The target, a DUF6907 domain-containing protein from an unclassified Nocardia, offers a site where carboxylates and exposed loop backbone surround a few aliphatic and aromatic side chains. A binder has to cover that nonpolar surface while making up for the water it strips from the polar groups nearby.

Target sequence: MSQNPCPRWCSEHIYLNAADPDAEPLHRSAPEELAISGTNLAQVSAMVRVRIEGAYTPEGFFEEWAEFNIAGNDTELTAVELRALARLLDRTADRLQGTG

Starting minibinder, 93 residues: SMTVEDLLDMLSAYPTSFEEAIDIVREFARRADAASADVDVAPGRVRLRLRQYDGSLRTIEVQQIRPALLRVQIYENGVLAETREFLLKRRPR

Folding the sequences together gives this model.
């Protein structure tokens, strides 16, 4: 058991600060992935990947966020933002069904 | 003079706050071997534009994307060439 125990979701430590021998790691979960086939027959399916990341702030508090990646483009979301995105996607799917 | 690698090493090793990261970028701007340097500071972001002697433009942008996480993006003539990330150093108790 480490002095700074890993979150239960942590599967990987990433040491971003090569020039700092005392650096703390970025904590990262295993990814969850979704392949999206889309309608573009000439292109390979896009991959959506979500994982949890976390680190200690300079003040000593542990912060968590979602790393959201689509087709190789990363963004970092809070839980509130991730839920907002989910609602946006759901509403859009409903509109597509209603347009018909 | 300081190189981009020296800047990255300093950002990797020293800052405990975004304000300290800004100070490092400003010091690099003063010591960089370039025709001109322009530092632009905004909330959560510092951007350094270096005009090289051959007229090319290098842009170095440091963003605080989370309270502890910095992202550094280096552009060569407007094209993203490199992305690095660093954690801010934990302050002593």
């Amino acid at each position: 058991m480490s002095q700074n125990p890993c979150p239960r979701w942590c599967s990987e430590h990433i040491y971003l600060n090569a020039a700092d021998p005392d650096a703390e790691p970025l904590h990262r979960s295993a990814p969850e992935e979704l392949a999206i086939s889309g309608t573009n027959l000439a292109q390979v399916s896009a991959m959506v990947r979500v994982r949890i990341e976390g680190a200690y702030t300079p003040e000593g508090f542990f912060e968590e966020w979602a790393e959201f990646n689509i087709a190789g483009n990363d963004t970092e979301l809070t839980a509130v933002e991730l839920r907002a995105l989910a609602r946006l996607l759901d509403r859009t799917a409903d509109r597509l069904q209603g347009t018909g | 003079s300081m190189t981009v690698e020296d800047l990255l090493d300093m950002l990797s090793a020293y800052p405990t706050s975004f304000e300290e990261a800004i100070d490092i970028v400003r010091e690099f701007a003063r010591r960089a071997d370039a025709a001109s340097a322009d530092v632009d500071v905004a909330p959560g972001r510092v951007r350094l534009r270096l005009r090289q002697y051959d007229g090319s433009l290098r842009t170095i942008e440091v963003q605080q994307i989370r309270p502890a996480l910095l992202r550094v993006q280096i552009y060569e003539n407007g094209v993203l060439a490199e992305t690095r990330e660093f954690l801010l150093k934990r302050r002593p108790r």

Every structure and every effect on binding described here is predicted by computation, not measured. Each mutant is built on and compared with the reference, the best design up to that point. All replacements are in the binder, and target residues are identified as such.

## Mutant 1: positions 68 and 91

Changing alanine 68 to leucine and arginine 91 to valine sharply decreases predicted affinity. Ala68 grazes target Tyr56, Thr57 and Pro58, while Arg91 makes a backbone hydrogen bond to target Pro58 and a salt bridge to target Glu59. The mutant cannot be placed reliably, so crowding and lost charge are only possible causes.

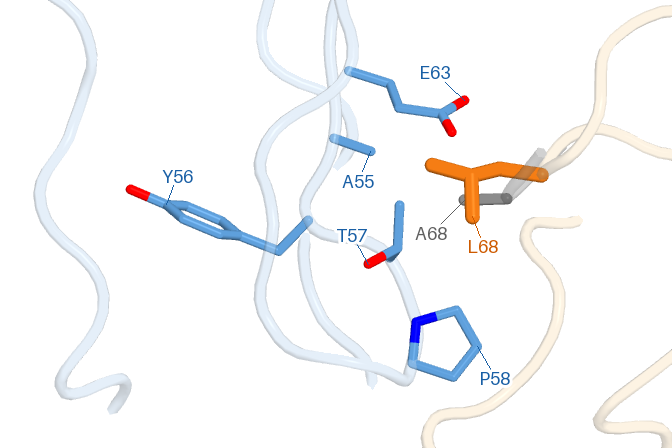
Alanine 68 to leucine near target Tyr56 and Thr57, with the old side chain gray, the new one orange and target residues blue. Throughout, dashed lines are the polar contacts of just the one model drawn; the description keeps to bonds found in a majority of the models.

## Mutant 2: positions 39 and 68

With valine 39 to isoleucine and alanine 68 to proline, computed binding goes up, and this becomes the reference. Position 39 makes no lasting target contact in either form. Pro68 now rests against target Ala55, Tyr56, Thr57, Glu63 and Trp65. A compact ring plausibly fills this surface and stiffens the loop, though its effect is not isolated.

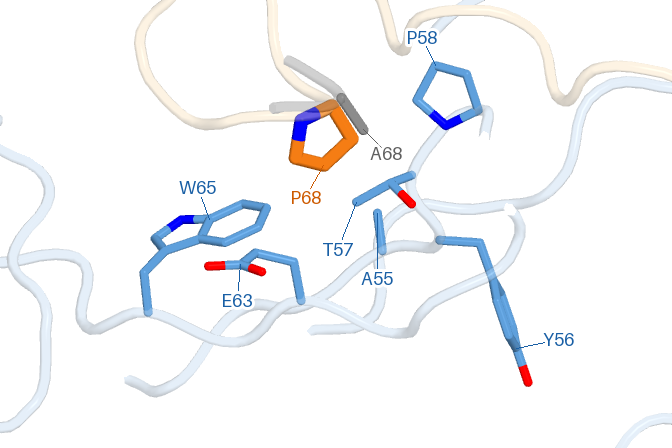
Alanine 68 to proline near target Tyr56, Glu63 and Trp65.

## Mutant 3: positions 85 and 87

Glutamate 85 to leucine with leucine 87 to phenylalanine scores far below the reference. Glu85 sits beside the like-charged target Glu76, and Leu87 nestles among target Leu16, Leu26 and Ala55. Phenylalanine may be too bulky there, but there is no trustworthy model of the complex to check.

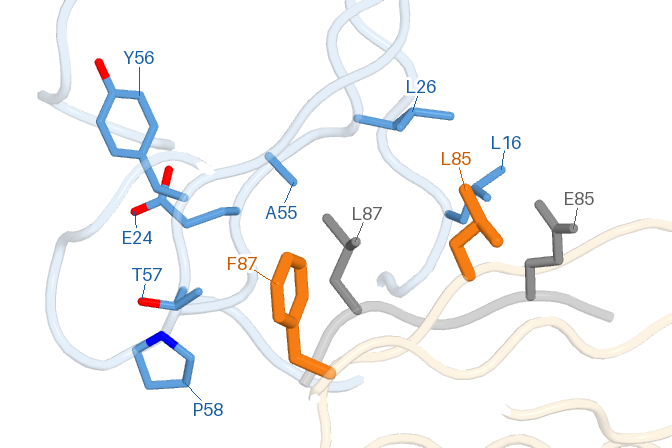
Leucine 87 to phenylalanine and glutamate 85 to leucine near target Leu16, Leu26 and Ala55.

## Mutant 4: positions 43, 67 and 85

Proline 43 to aspartate, proline 67 to serine and glutamate 85 to lysine together increase predicted affinity, and all three are carried forward. Lys85 keeps the contact with target Leu16 and exchanges a likely repulsion for salt bridges to target Asp74 and Glu76. Position 43 has no stable contact, and Ser67 touches target Glu63 more lightly than proline does.

The charge reversal is an appealing explanation, but it is not tested alone. Arg66 also gains target Leu77 and Glu81 as partners, and Leu69 reaches target Glu76.

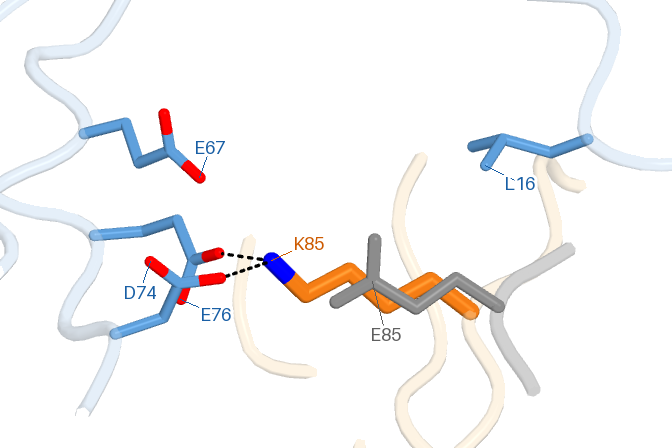
Glutamate 85 to lysine near target Leu16, Asp74 and Glu76.

## Mutant 5: positions 13, 66 and 89

After alanine 13 to glycine, arginine 66 to threonine and lysine 89 to glutamate, computed binding goes down. Thr66 still touches target Trp65 but lacks arginine's hydrogen bond to the target Glu76 backbone and its salt bridge to target Glu81. Glu89 hydrogen-bonds to target Asn17, yet puts a negative charge beside target Asp20, lysine's former partner. Gly13 only skims target Ala19. Any of these could contribute.

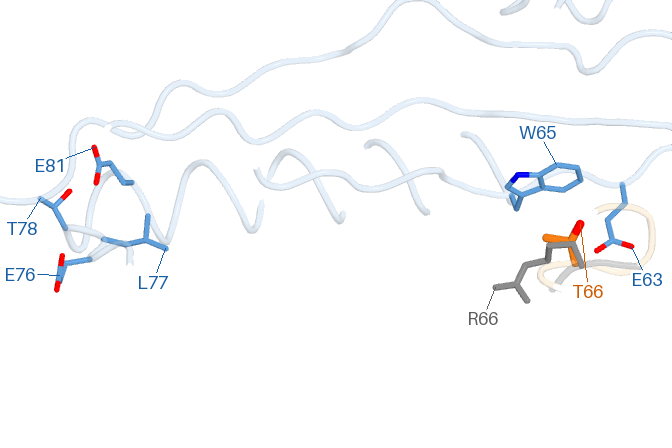
Arginine 66 to threonine near target Trp65, Glu76 and Glu81.

## Mutant 6: positions 66, 69 and 91

Combining arginine 66 to glutamine, leucine 69 to phenylalanine and arginine 91 to asparagine is far inferior by the score. No dependable binding mode emerges. In the reference, the arginines pair with target Glu81 and Glu59, and Leu69 lies against target Trp65 and Glu76, so lost charge and added bulk are both suspects.

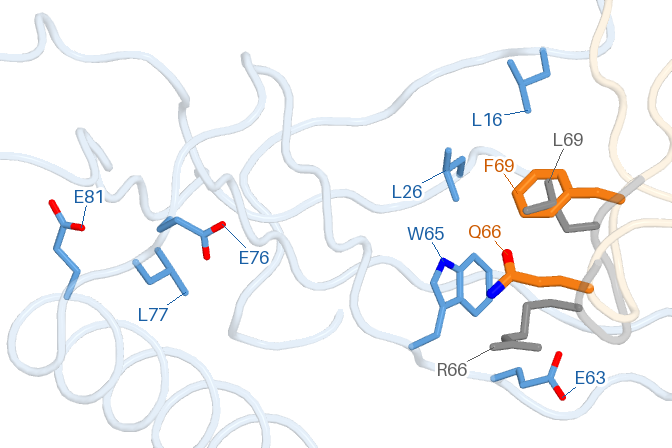
Arginine 66 to glutamine and leucine 69 to phenylalanine near target Trp65, Glu76 and Glu81.

## Mutant 7: positions 65, 66 and 87

With isoleucine 65 to methionine, arginine 66 to proline and leucine 87 to valine, predicted affinity decreases steeply. Met65 preserves the contact with target Glu76, but Pro66 gives up arginine's polar bonds. Val87 keeps the backbone hydrogen bond to target Asn17 while seeming too short to reach target Leu16, Leu26 and Ala55. Lys85 also switches from target Glu76 to target Glu67, coming near the like-charged target Arg28.

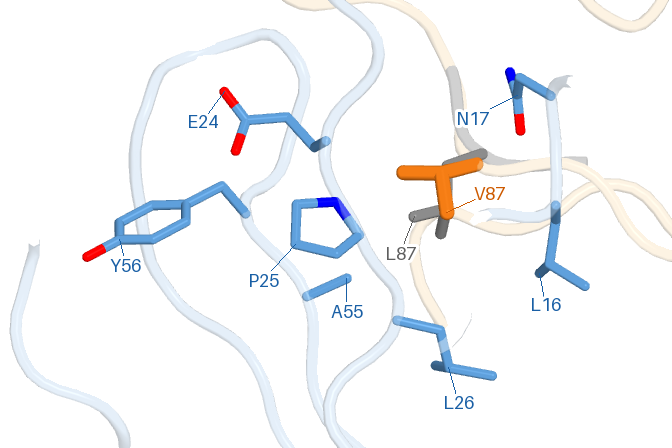
Leucine 87 to valine near target Leu16, Asn17, Leu26 and Ala55.

## Mutant 8: positions 12 and 90

Serine 12 to asparagine plus arginine 90 to leucine sends computed binding far down. Ser12, on the first helix, hydrogen-bonds to the backbone of target Ala18 and Ala19; the longer asparagine bonds to that of target Leu16 instead. Leu90 touches target Glu24 and Pro58, but loses arginine's salt bridge to the former and its packing against target Tyr56.

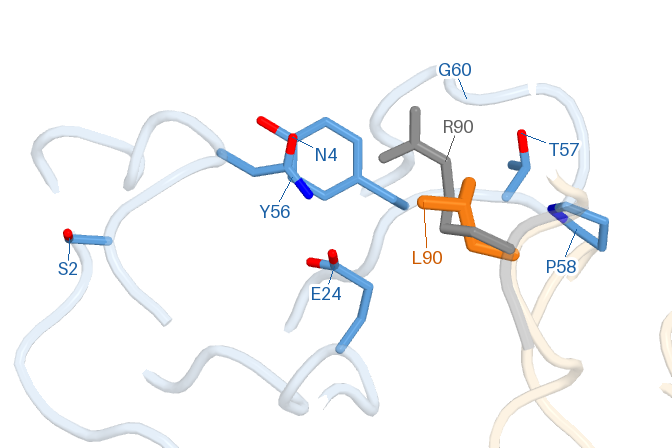
Arginine 90 to leucine near target Glu24, Tyr56 and Pro58.

## Mutant 9: positions 12, 71 and 91

The mutant carrying serine 12 to aspartate, arginine 71 to lysine and arginine 91 to tyrosine scores far below the reference. Asp12 retains serine's hydrogen bonds. Lys71, however, loses the salt bridge to target Glu76, suggesting that reach matters as well as charge, and Tyr91 lets go of target Pro58 and Glu59.

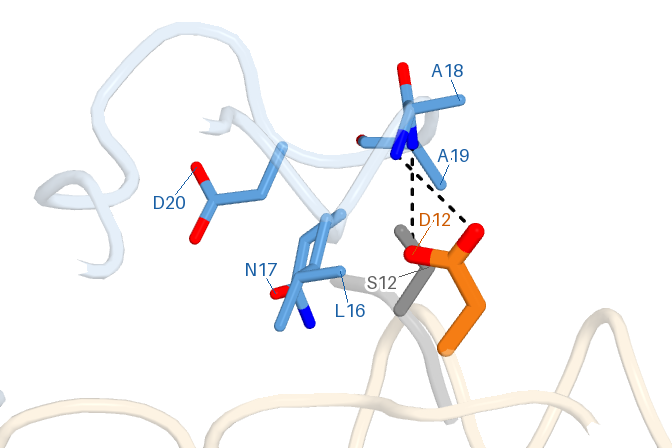
Serine 12 to aspartate near target Asn17, Ala18 and Ala19.

## Mutant 10: positions 69 and 89

Leucine 69 to isoleucine and lysine 89 to aspartate greatly decrease predicted affinity, leaving the binder's placement uncertain. Aspartate would face target Asp20, turning a salt bridge into a repulsion, and a beta-branched residue at 69 may fit less well against target Trp65.

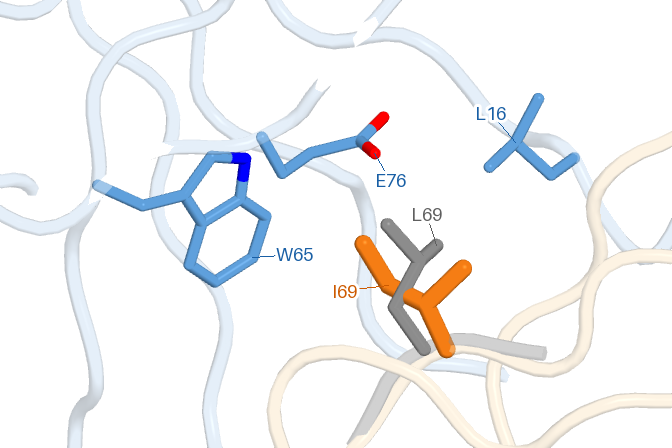
Leucine 69 to isoleucine near target Leu16, Trp65 and Glu76.

## Mutant 11: positions 67, 86 and 87

Serine 67 to aspartate, phenylalanine 86 to leucine and leucine 87 to glutamine give a design much inferior by the score. Asp67 brings its carboxylate close to target Glu59 and Glu63. Leu86 only brushes target Asn17, against which phenylalanine rests, and polar Gln87 loses target Leu16 and Leu26. Ser12 also sheds its hydrogen bonds to target Ala18 and Ala19.

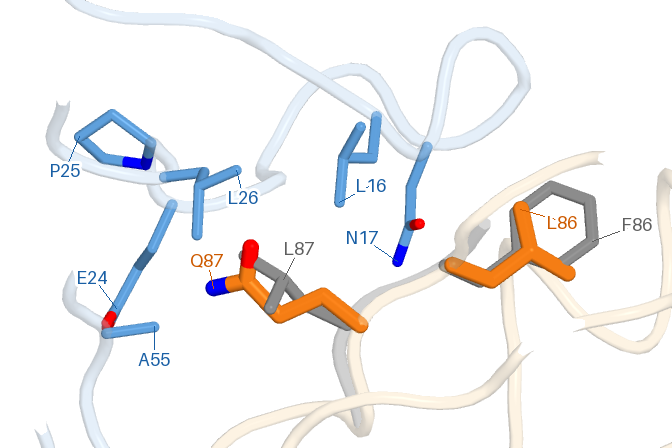
Leucine 87 to glutamine and phenylalanine 86 to leucine near target Leu16, Asn17 and Leu26.

## Mutant 12: positions 66, 67 and 91

With arginine 66 to leucine, serine 67 to lysine and arginine 91 to asparagine, predicted affinity decreases. Leu66 retains only target Trp65, and Lys67 leans on target Thr57 without finding an acidic partner. Asn91 holds target Pro58 and adds a hydrogen bond to its backbone, which apparently fails to offset the lost salt bridges to target Glu59, Glu81 and, from Lys85, Asp74.

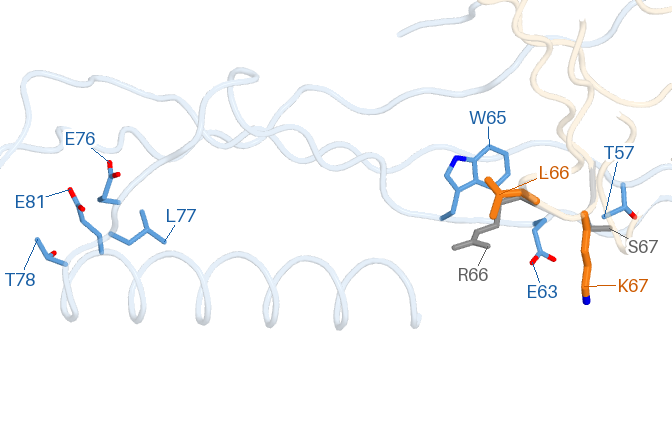
Arginine 66 to leucine and serine 67 to lysine near target Thr57, Trp65 and Glu81.

## Mutant 13: positions 13 and 65

Alanine 13 to leucine with isoleucine 65 to valine scores above the reference and takes its place. Leu13 extends alanine's contact with target Ala19 to target Asp20, while Val65 stays against target Glu76. New hydrogen bonds run from Ser12 and Arg71 to the target backbone at Asn17 and Asp74, respectively. The binder seems to seat more closely, though either replacement could be responsible.

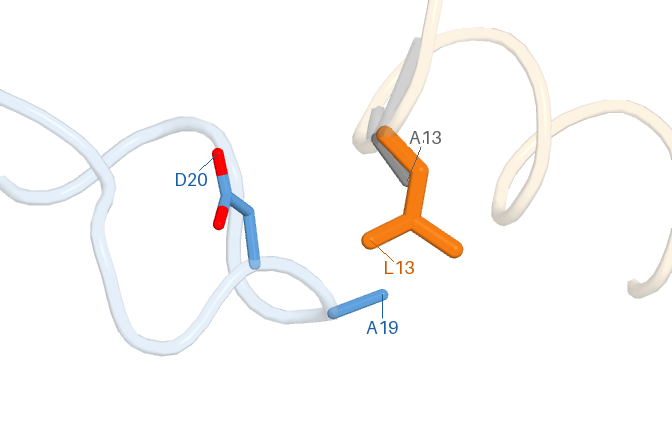
Alanine 13 to leucine near target Ala19 and Asp20.

## Mutant 14: positions 9 and 86

On changing aspartate 9 to glutamate and phenylalanine 86 to methionine, computed binding goes down sharply. Glu9 loses aspartate's contact with target Ala19, and Met86 leaves target Asn17, merely grazing target Leu16. Ser12 gains a hydrogen bond to target Asn17 but loses those to the target backbone from Asn17 to Ala19. These mild-looking replacements appear to unsettle the grip on that loop.

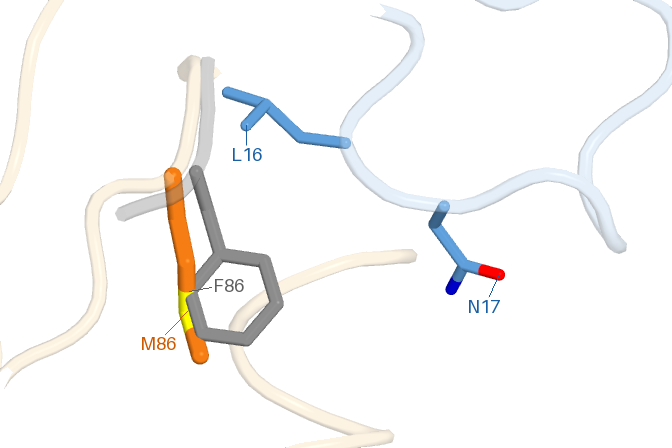
Phenylalanine 86 to methionine near target Leu16 and Asn17.

## Mutant 15: positions 85, 87 and 91

Lysine 85 to isoleucine, leucine 87 to methionine and arginine 91 to proline produce a large decrease in predicted affinity. The modelled complex is too uncertain to interpret. The reference suggests a cost in charge, since Lys85 there pairs with target Glu67, Asp74 and Glu76, and Arg91 with target Glu59. Methionine may also fit leucine's hydrophobic patch less well.

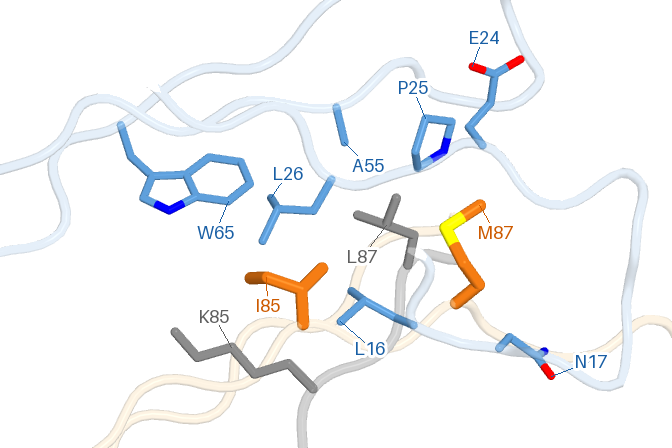
Leucine 87 to methionine and lysine 85 to isoleucine near target Leu16, Leu26 and Ala55.

## Mutant 16: positions 13 and 90

Leucine 13 to proline paired with arginine 90 to leucine is far inferior by the score. Pro13 keeps target Asp20 but loses target Ala19, and nearby Asp9 and Ser12 lose contacts too, as might follow from a distorted helix. Leu90 again forfeits the salt bridge to target Glu24 and the contact with target Tyr56.

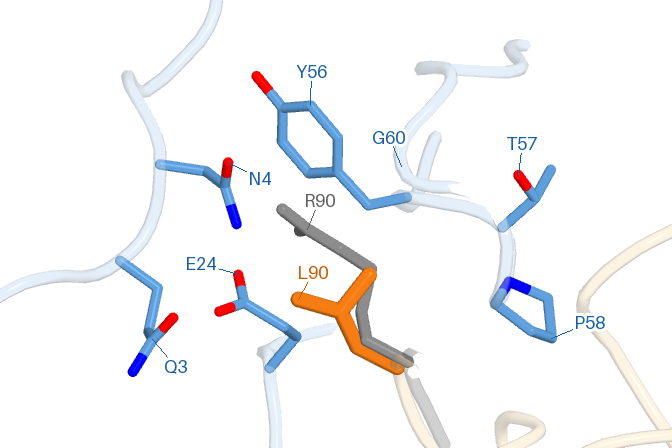
Arginine 90 to leucine near target Glu24, Tyr56 and Gly60.

## What the target wants

The best design is mutant 13, which scores far above the start and carries Leu13, Ile39, Asp43, Val65, Ser67, Pro68 and Lys85. Its interface is predicted with confidence.

Final sequence: SMTVEDLLDMLSLYPTSFEEAIDIVREFARRADAASADIDVADGRVRLRLRQYDGSLRTIEVQQVRSPLLRVQIYENGVLAETRKFLLKRRPR

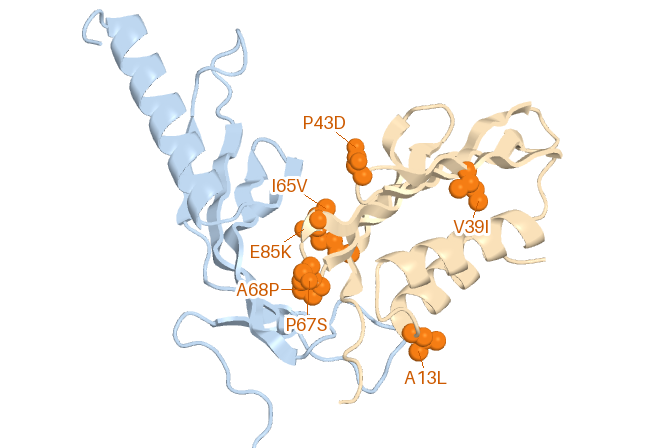
The final complex, with the target pale blue, the binder pale orange and side chains that differ from the start as orange spheres.

Because replacements always come in groups, preferences at single positions are inferences. The predictions favor basic side chains opposite the target's carboxylates: Arg66 for target Glu81, Arg71 and Lys85 for the cluster around target Glu76, Lys89 for target Asp20, Arg90 for target Glu24 and Arg91 for target Glu59.

Between these charges, they favor closely fitted nonpolar groups, with Pro68 and Leu69 against target Trp65 and Leu87 on target Leu16, Leu26 and Ala55. Along the target loop from Asn17 to Asp20, they favor a small hydrogen-bonding serine at 12, supported by Asp9, Leu13 and Phe86.

They argue against acidic residues at binder positions 67, 85 and 89, removal of the interface arginines, and reshaping of Leu87. Proline appears to suit the loop at 68, but at 13, 66 or 91 it occurs only in mutants that score far below their reference.